# Substitutions in a minibinder against a flavobacterial CoA pyrophosphatase

The target was a CoA pyrophosphatase from Flavobacteriia, possibly one domain of the full protein. Its site combined nonpolar patches, charged side chains and exposed loops, and was approached by a 67-residue helical minibinder. Nothing was tested in the laboratory, and all structures and binding outcomes were computed.

Target sequence: MDFNSFLTQINNLKKRTLGGEESQFKMAPELRKAFSLNDIKNKNPRESAVLVLFYPDENNNTRVILTLRSDYKGVHAAQISLPGGKKDKNDKRLVDTALRENEEEIGIDKNDVIILREMTKTYIPPSNFWVYPFLGYLDKTPTFTINYEVETLIEVLVSDLIDDKSLSTKNMTTSYMENIDVPCFKLNSYVVWGATAMILSEIKDLFKCIN

Starting binder: SYAQLAILLLLDGIFLSKDDKDENMEYPAEFFKEISKYFTEKEKKAFIEVMKEIADDWGLDLEEYLN

In silico complex, binder last:
Amino acid sequence: MDFNSFLTQINNLKKRTLGGEESQFKMAPELRKAFSLNDIKNKNPRESAVLVLFYPDENNNTRVILTLRSDYKGVHAAQISLPGGKKDKNDKRLVDTALRENEEEIGIDKNDVIILREMTKTYIPPSNFWVYPFLGYLDKTPTFTINYEVETLIEVLVSDLIDDKSLSTKNMTTSYMENIDVPCFKLNSYVVWGATAMILSEIKDLFKCIN
Amino acid sequence: SYAQLAILLLLDGIFLSKDDKDENMEYPAEFFKEISKYFTEKEKKAFIEVMKEIADDWGLDLEEYLN
């Protein structure tokens, strides 16, 4: 999708009915089985925000930015995620959290980001977080500056995200796991699964319903 | 199985930001208490082993959270 075509879609992106949980659970096989919404409210979840940031690349094609987060020296492979983080006491709104964390992590001036809307929030059970995703865009090709939290940037074509060829499965087999197929996106030779894939699934559905 | 999916959720859900200054096992430990009531003892041990690897990476003592 070239960026001029993206710009003609902005009003639809802002106003279209979100796919919500139905869209997200296409990429989240078992979160619903683990928790009910009533149980989540009783846990008083912590709040966090992420930014789904669209921009024109050097060829005027629309991209969305993902990060490969820095390794914590452990059993956990570095995670692919959207720029974002925990709500700070100085953030007045969760959109301010998304903008602040995006500026800190990838060097984008928060005043340059045009916010479109809030997407469907996603619960993260092991950390007891609500994640509030926000859509935004830049009207010019950015220069990114990453911080210590980011190992590398993953600049995904929106056309690749919305193409069904990006949908796949990741097979998980360990000494304590049987052949478990986990839904994922394959984007730029990376495997994106879990909460980030749930958020991207709703984005994909939002674009595909723009006809 | 349920236990395998819970381990997957744990591995997915630990990191929103390294700047979460309260890198702590309080929330993973509470998650374990809730979901493990249907686990076998072998499954509980496997899940605890994953939590211990995370805690060790963070320089924390998991046993302080499991009491």

Each design was made from, and compared with, the best binder so far, termed the template.

## The surface around target P126

The G13R/Y27D variant was predicted to associate far less readily than the template, and no reliable pose emerged. Binder Y27 had packed against target R46, S127 and N128, while G13 grazed target I124, P126 and S127. Aspartate removed an aromatic surface, and arginine may have been too large for the glycine's space.

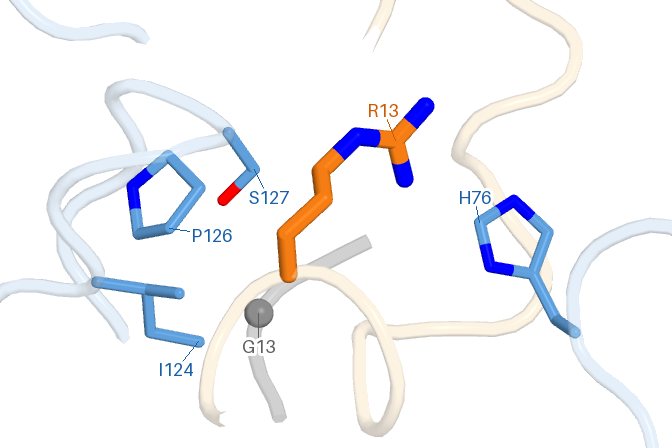
G13R beside target H76, I124, P126 and S127, with the old side chain gray, the new one orange and target residues blue. Throughout, dashed lines are the polar contacts of just the one model drawn; the text counts only contacts that most of the models share.

Judged against the template, G13R/K18P conferred greatly diminished predicted binding, again without a dependable pose. The backbone of binder K18 had hydrogen-bonded to target Y72, an arrangement that proline could disturb. The recurrence of G13R cast suspicion on arginine without isolating it.

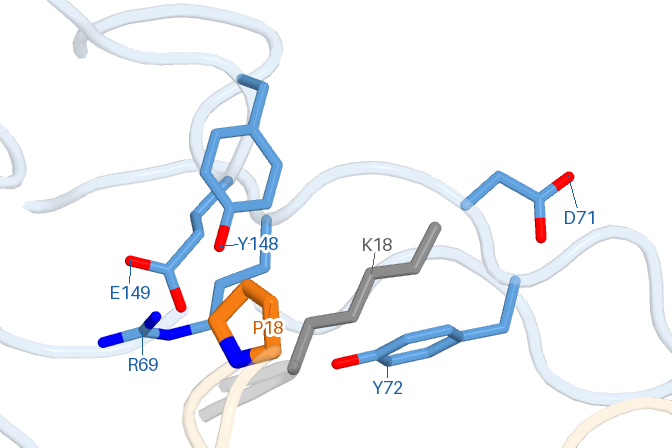
K18P, laid onto the template's pose, near target R69, D71, Y72, Y148 and E149.

The model estimated that S17F/Y27N sharply diminished binding and could not place the binder with confidence. Binder S17 had no steady target contact, but phenylalanine might have crowded its loop. Asparagine was probably too small to reproduce the packing of Y27.

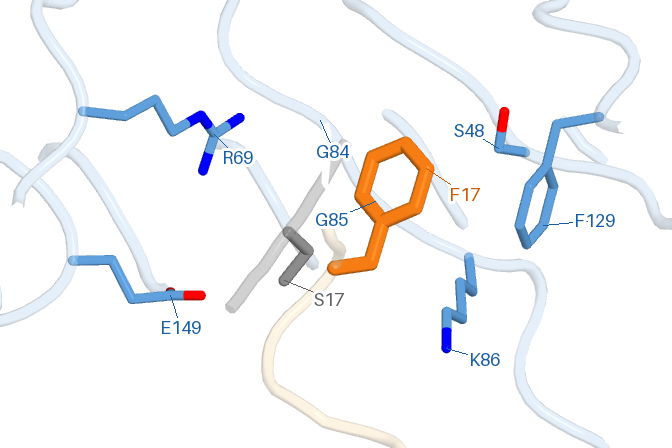
S17F near target S48, R69, G84, G85, K86, F129 and E149.

The predicted effect of I7L/Y27V was a large reduction in binding, with the pose unresolved. Binder I7 had rested on target M177. Because leucine preserves its size and nonpolar character, loss of the tyrosine ring seemed the likelier cause.

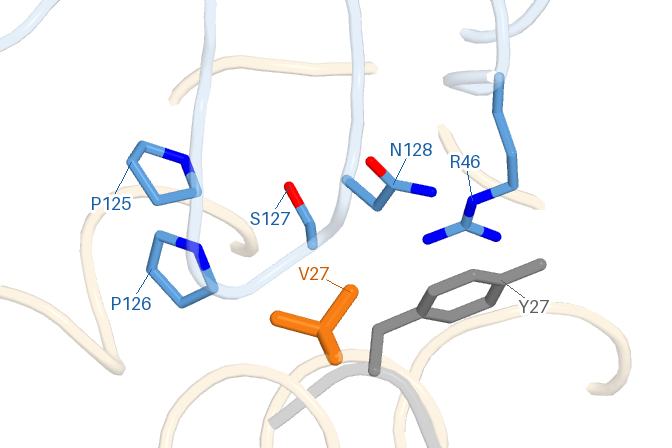
Y27V, laid onto the template's pose, near target R46, P125, P126, S127 and N128.

Modelled binding after L5K/Y27T deteriorated severely, leaving no credible pose. Binder L5 had only brushed target E30 and I180. Threonine retained a hydroxyl at position 27 but lacked tyrosine's reach and flat face.

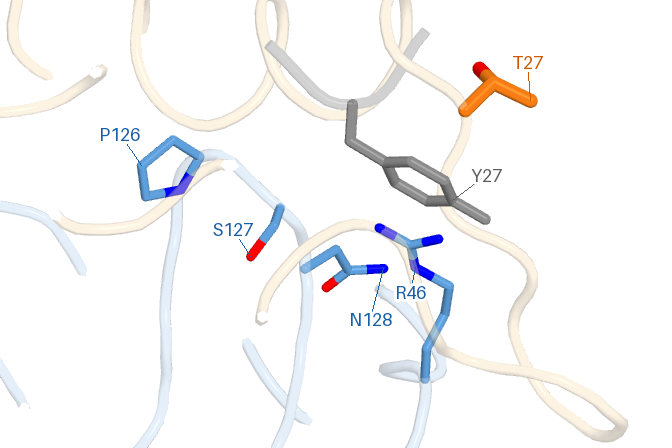
Y27T, laid onto the template's pose, near target R46, P126, S127 and N128.

## Helix 1 and the target loop around K73

The I14L/D57E variant was predicted to associate more readily than the template, and replaced it. Binder L14 packed on target I124, where isoleucine had made no steady contact. Binder D57 had lain against target G74, whereas the longer E57 packed on target K73 and hydrogen-bonded to its backbone. The pose also shifted, bringing binder L9 onto target P126 and binder L11 onto target V75, so neither substitution could be credited alone.

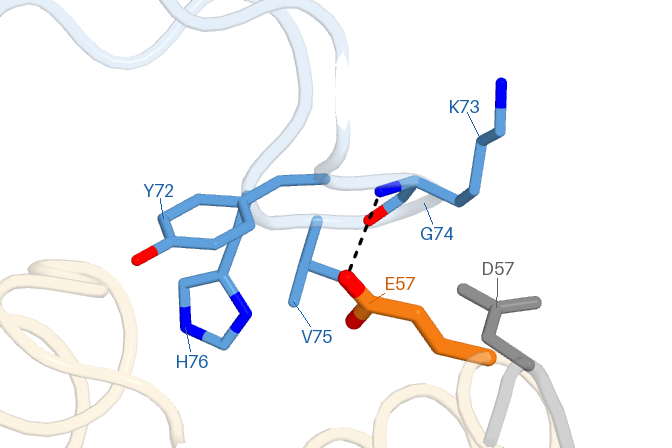
D57E beside target Y72, K73, G74, V75 and H76.

Relative to this new template, L8M/D12I conferred much weaker predicted binding and an uncertain pose. Binder L8 had nestled among target P29, M172, M177, V182 and W193. Binder D12 had packed on target W193 and hydrogen-bonded to target Q79 and the A195 backbone. Isoleucine's side chain cannot make those bonds, and flexible methionine may have fitted the nonpolar patch less well.

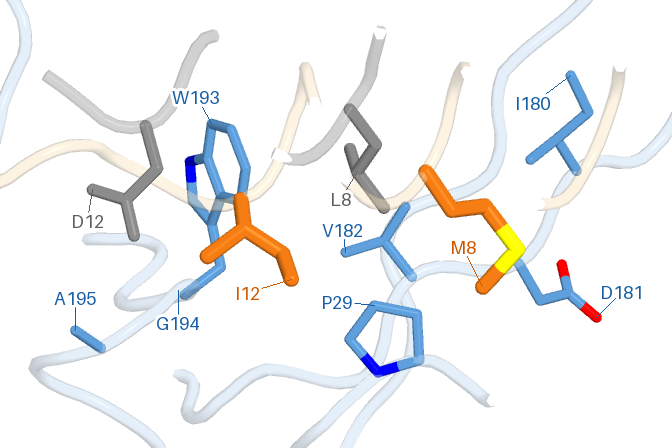
L8M and D12I near target P29, I180, D181, V182, W193, G194 and A195.

The model estimated that L14D/Y27S greatly diminished binding, and the binder adopted a different pose. Binder position 14 exchanged target I124 for R69, while S27 merely grazed target P126 in place of the tyrosine's packing. Both substitutions removed surface that had probably held the earlier orientation.

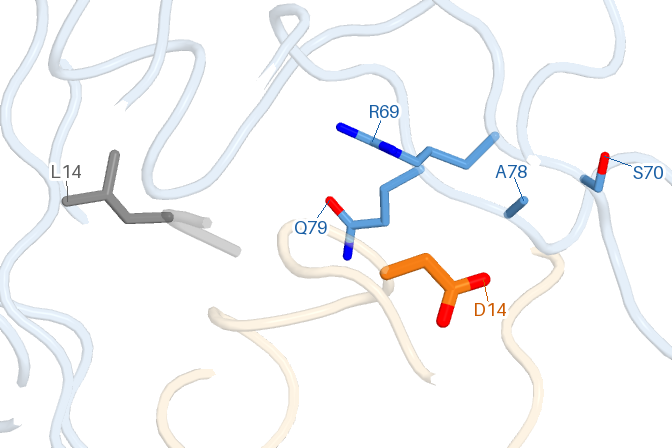
L14D near target R69, S70, A78 and Q79, with the old binder laid onto the new pose.

D12M/P28A did essentially nothing to predicted binding and was not retained. Binder M12 gave up the aspartate's hydrogen bonds but packed on target P29, W193, G194 and A195. Binder A28 formed a backbone hydrogen bond with target P126, which proline had only skimmed. These gains may have offset the losses, suggesting that aspartate was not indispensable at position 12.

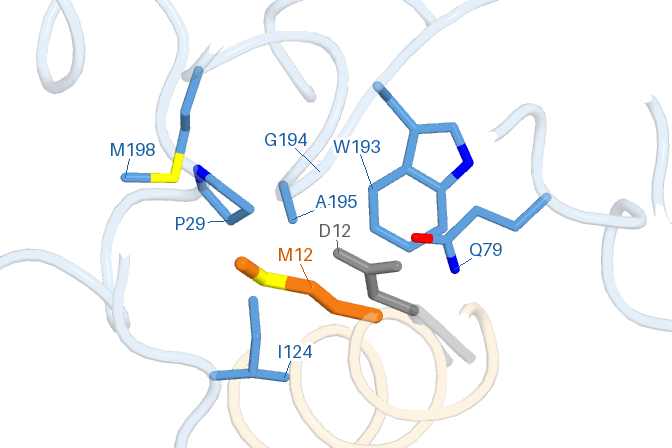
D12M among target P29, Q79, I124, W193, G194, A195 and M198.

Predicted binding after L9K/L16M fell steeply, and no pose could be trusted. Binder L9 had packed on target F35 and P126, nonpolar neighbors poorly suited to a charged lysine. Binder L16 had made only slight contact with target Y72 and H76, making L9K the more plausible cause.

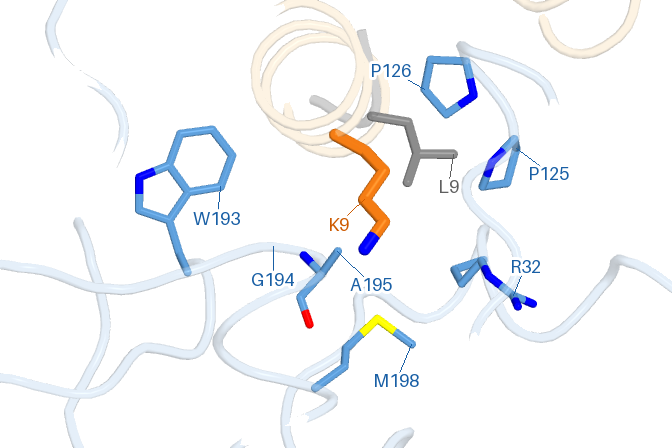
L9K near target R32, P125, P126, W193, G194, A195 and M198.

## Aromatic and polar contacts across the interface

The Y27L/F31Y variant was expected to associate far less readily than the template and lacked a reliable pose. Leucine removed the ring lying against target R46, S127 and N128. Binder F31 had packed on target F35, P125 and P126, where an added hydroxyl might have lacked a partner.

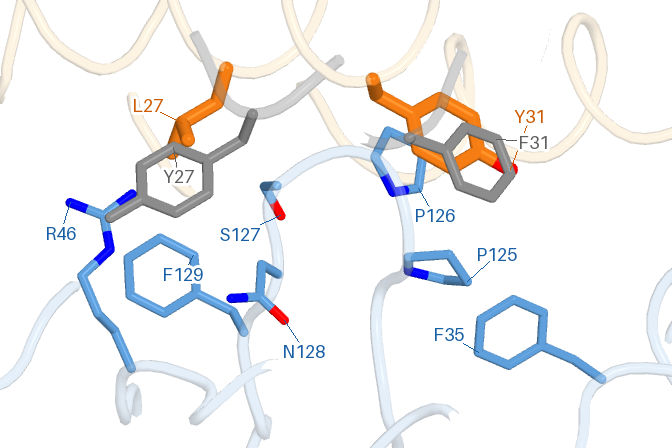
F31Y and Y27L near target F35, R46, P125, P126, S127, N128 and F129.

Judged against the template, Q4F/S17W conferred far poorer predicted binding, with no convincing placement. Binder Q4 had packed on target I180 and hydrogen-bonded to the target E178 backbone, a bond unavailable to a phenyl ring. Tryptophan may also have overfilled binder position 17, which had lacked steady contacts.

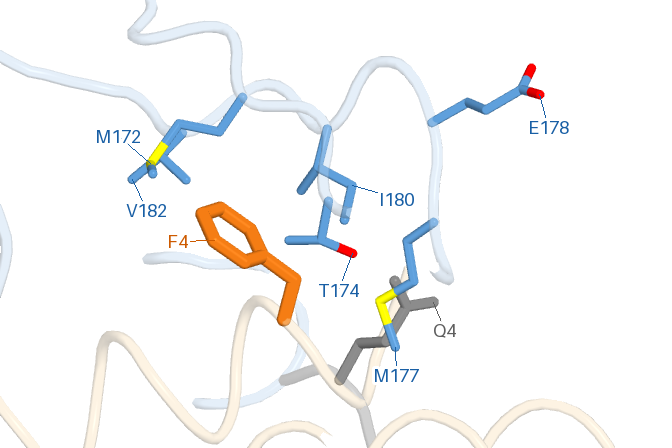
Q4F near target M172, T174, M177, E178, I180 and V182.

The model estimated that D12I/E57H strongly diminished binding and returned no dependable pose. Histidine may have broken the bond from binder E57 to the target K73 backbone. Since methionine had been tolerated at binder position 12, any penalty from isoleucine perhaps reflected its branched shape more than the lost hydrogen bonds.

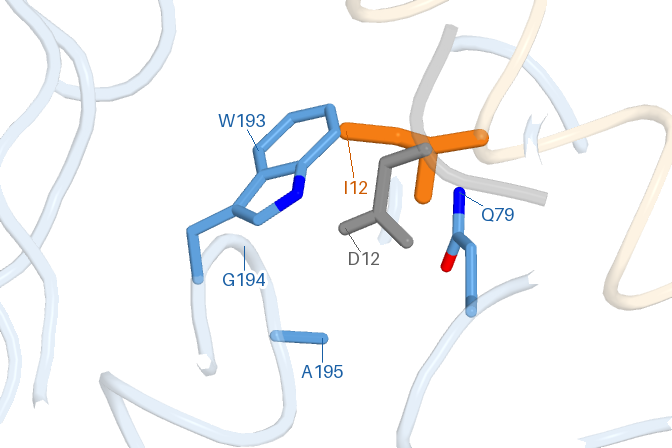
D12I beside target Q79, W193, G194 and A195.

## Helix 2 against target R46, K86 and P126

The predicted effect of L10Q/E23H was a large loss of binding, with the pose undetermined. Binder E23 had formed salt bridges with target R46 and K86, which a largely neutral histidine would not sustain. Binder L10 had packed on target P126 and bonded through its backbone to target H76, and polar glutamine may have weakened that packing.

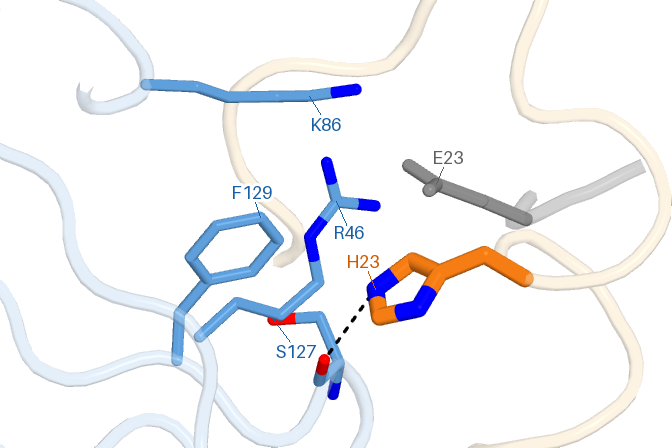
E23H near target R46, K86, S127 and F129.

Modelled binding after N24D/P28Y improved, and this design became the template. Binder N24 had no steady contact, whereas D24 formed salt bridges with target R46 and K86. Binder Y28 packed on target P126 and S127, going beyond proline's glancing contact. Complementary charge and added aromatic surface were both plausible contributors.

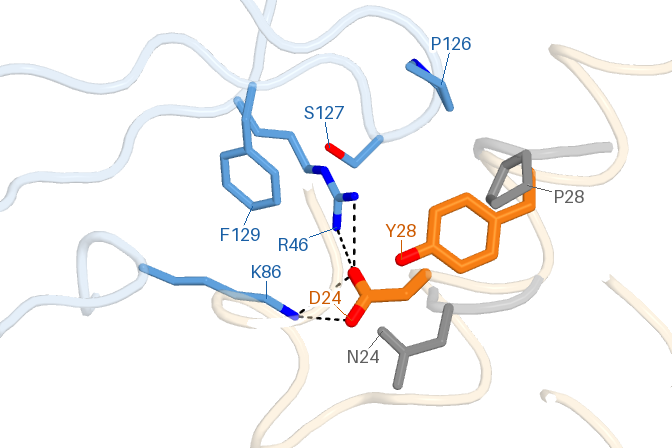
N24D and P28Y near target R46, K86, P126, S127 and F129.

The G13S/Y28P variant was predicted to associate much less readily than the template. Binder S13 packed on target P126, where glycine had only grazed target Q79 and I124. However, restoring proline at binder position 28 surrendered the tyrosine's packing on target P126 and S127, which may have outweighed that gain.

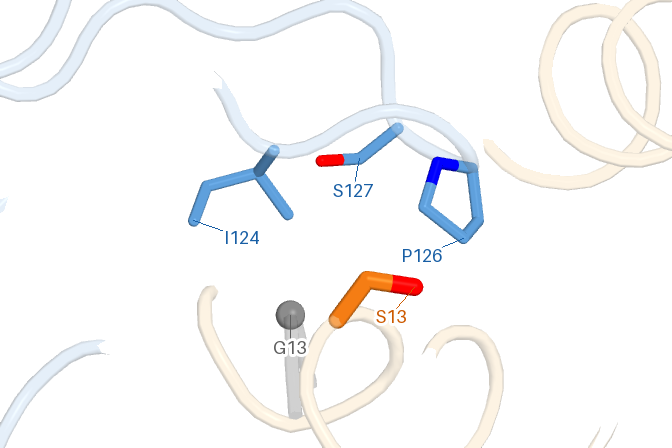
G13S beside target I124, P126 and S127.

## The start of helix 1 and target L31

Judged against the template, L5E/G13S conferred improved predicted binding and was retained. Binder L5 had packed on target P29, L31, R32 and F35. E5 kept contact with target L31 and hydrogen-bonded to the backbone of target E30 and L31, plausibly because a carboxylate suits exposed amides. Binder S13 again packed on target P126. Its presence here pointed to Y28P as the preceding design's liability, although serine's own contribution remained unresolved.

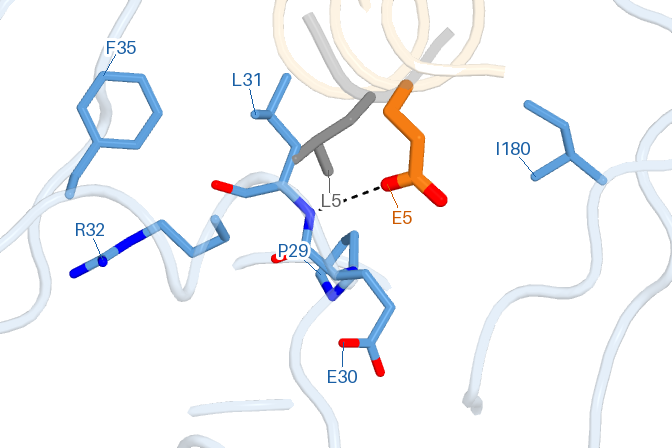
L5E near target P29, E30, L31, R32, F35 and I180.

## The overall interface

The best design carried L5E/G13S/I14L/N24D/P28Y/D57E. It had a confidently modelled interface and far better predicted binding than the starting binder.

Final binder: SYAQEAILLLLDSLFLSKDDKDEDMEYYAEFFKEISKYFTEKEKKAFIEVMKEIADEWGLDLEEYLN

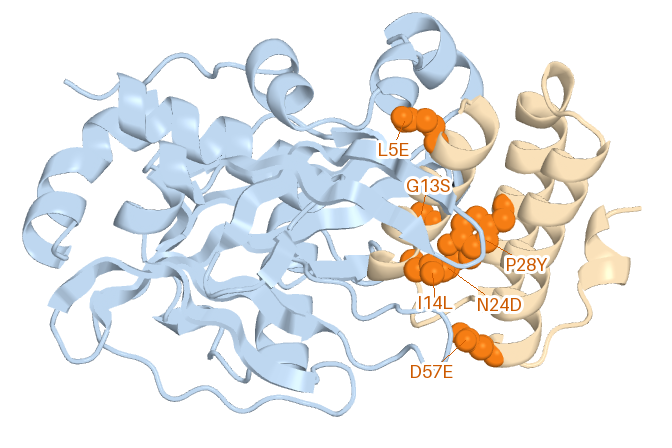
The final complex, with the target pale blue, the binder pale orange and side chains differing from the start as orange spheres.

Because substitutions came in pairs, preferences at single positions remained inferences. The predictions favored nonpolar binder side chains at I7, L8 and L9, against target P29, L31, M177, V182 and W193, and aromatic rings at Y27, Y28 and F31, along target P125 to N128. In the final model, binder F15 and L16 extended this packing to target I124 and F129, respectively.

Around this core, the predictions favored acidic binder E23 and D24 facing target R46 and K86, while binder K18 paired with target E101, E105 and E149. Binder Q4, E5, D12 and E57 supplied polar groups for the target backbone, although methionine was tolerated at position 12. Binder position 13 suited a small residue.

The predictions argued most consistently against replacing binder Y27, since every design that did so fared far worse. They also disfavored designs with arginine at binder position 13, isoleucine at 12 or a large aromatic at 17 and, more tentatively, charge at 9 or 14 or a return to proline at 28.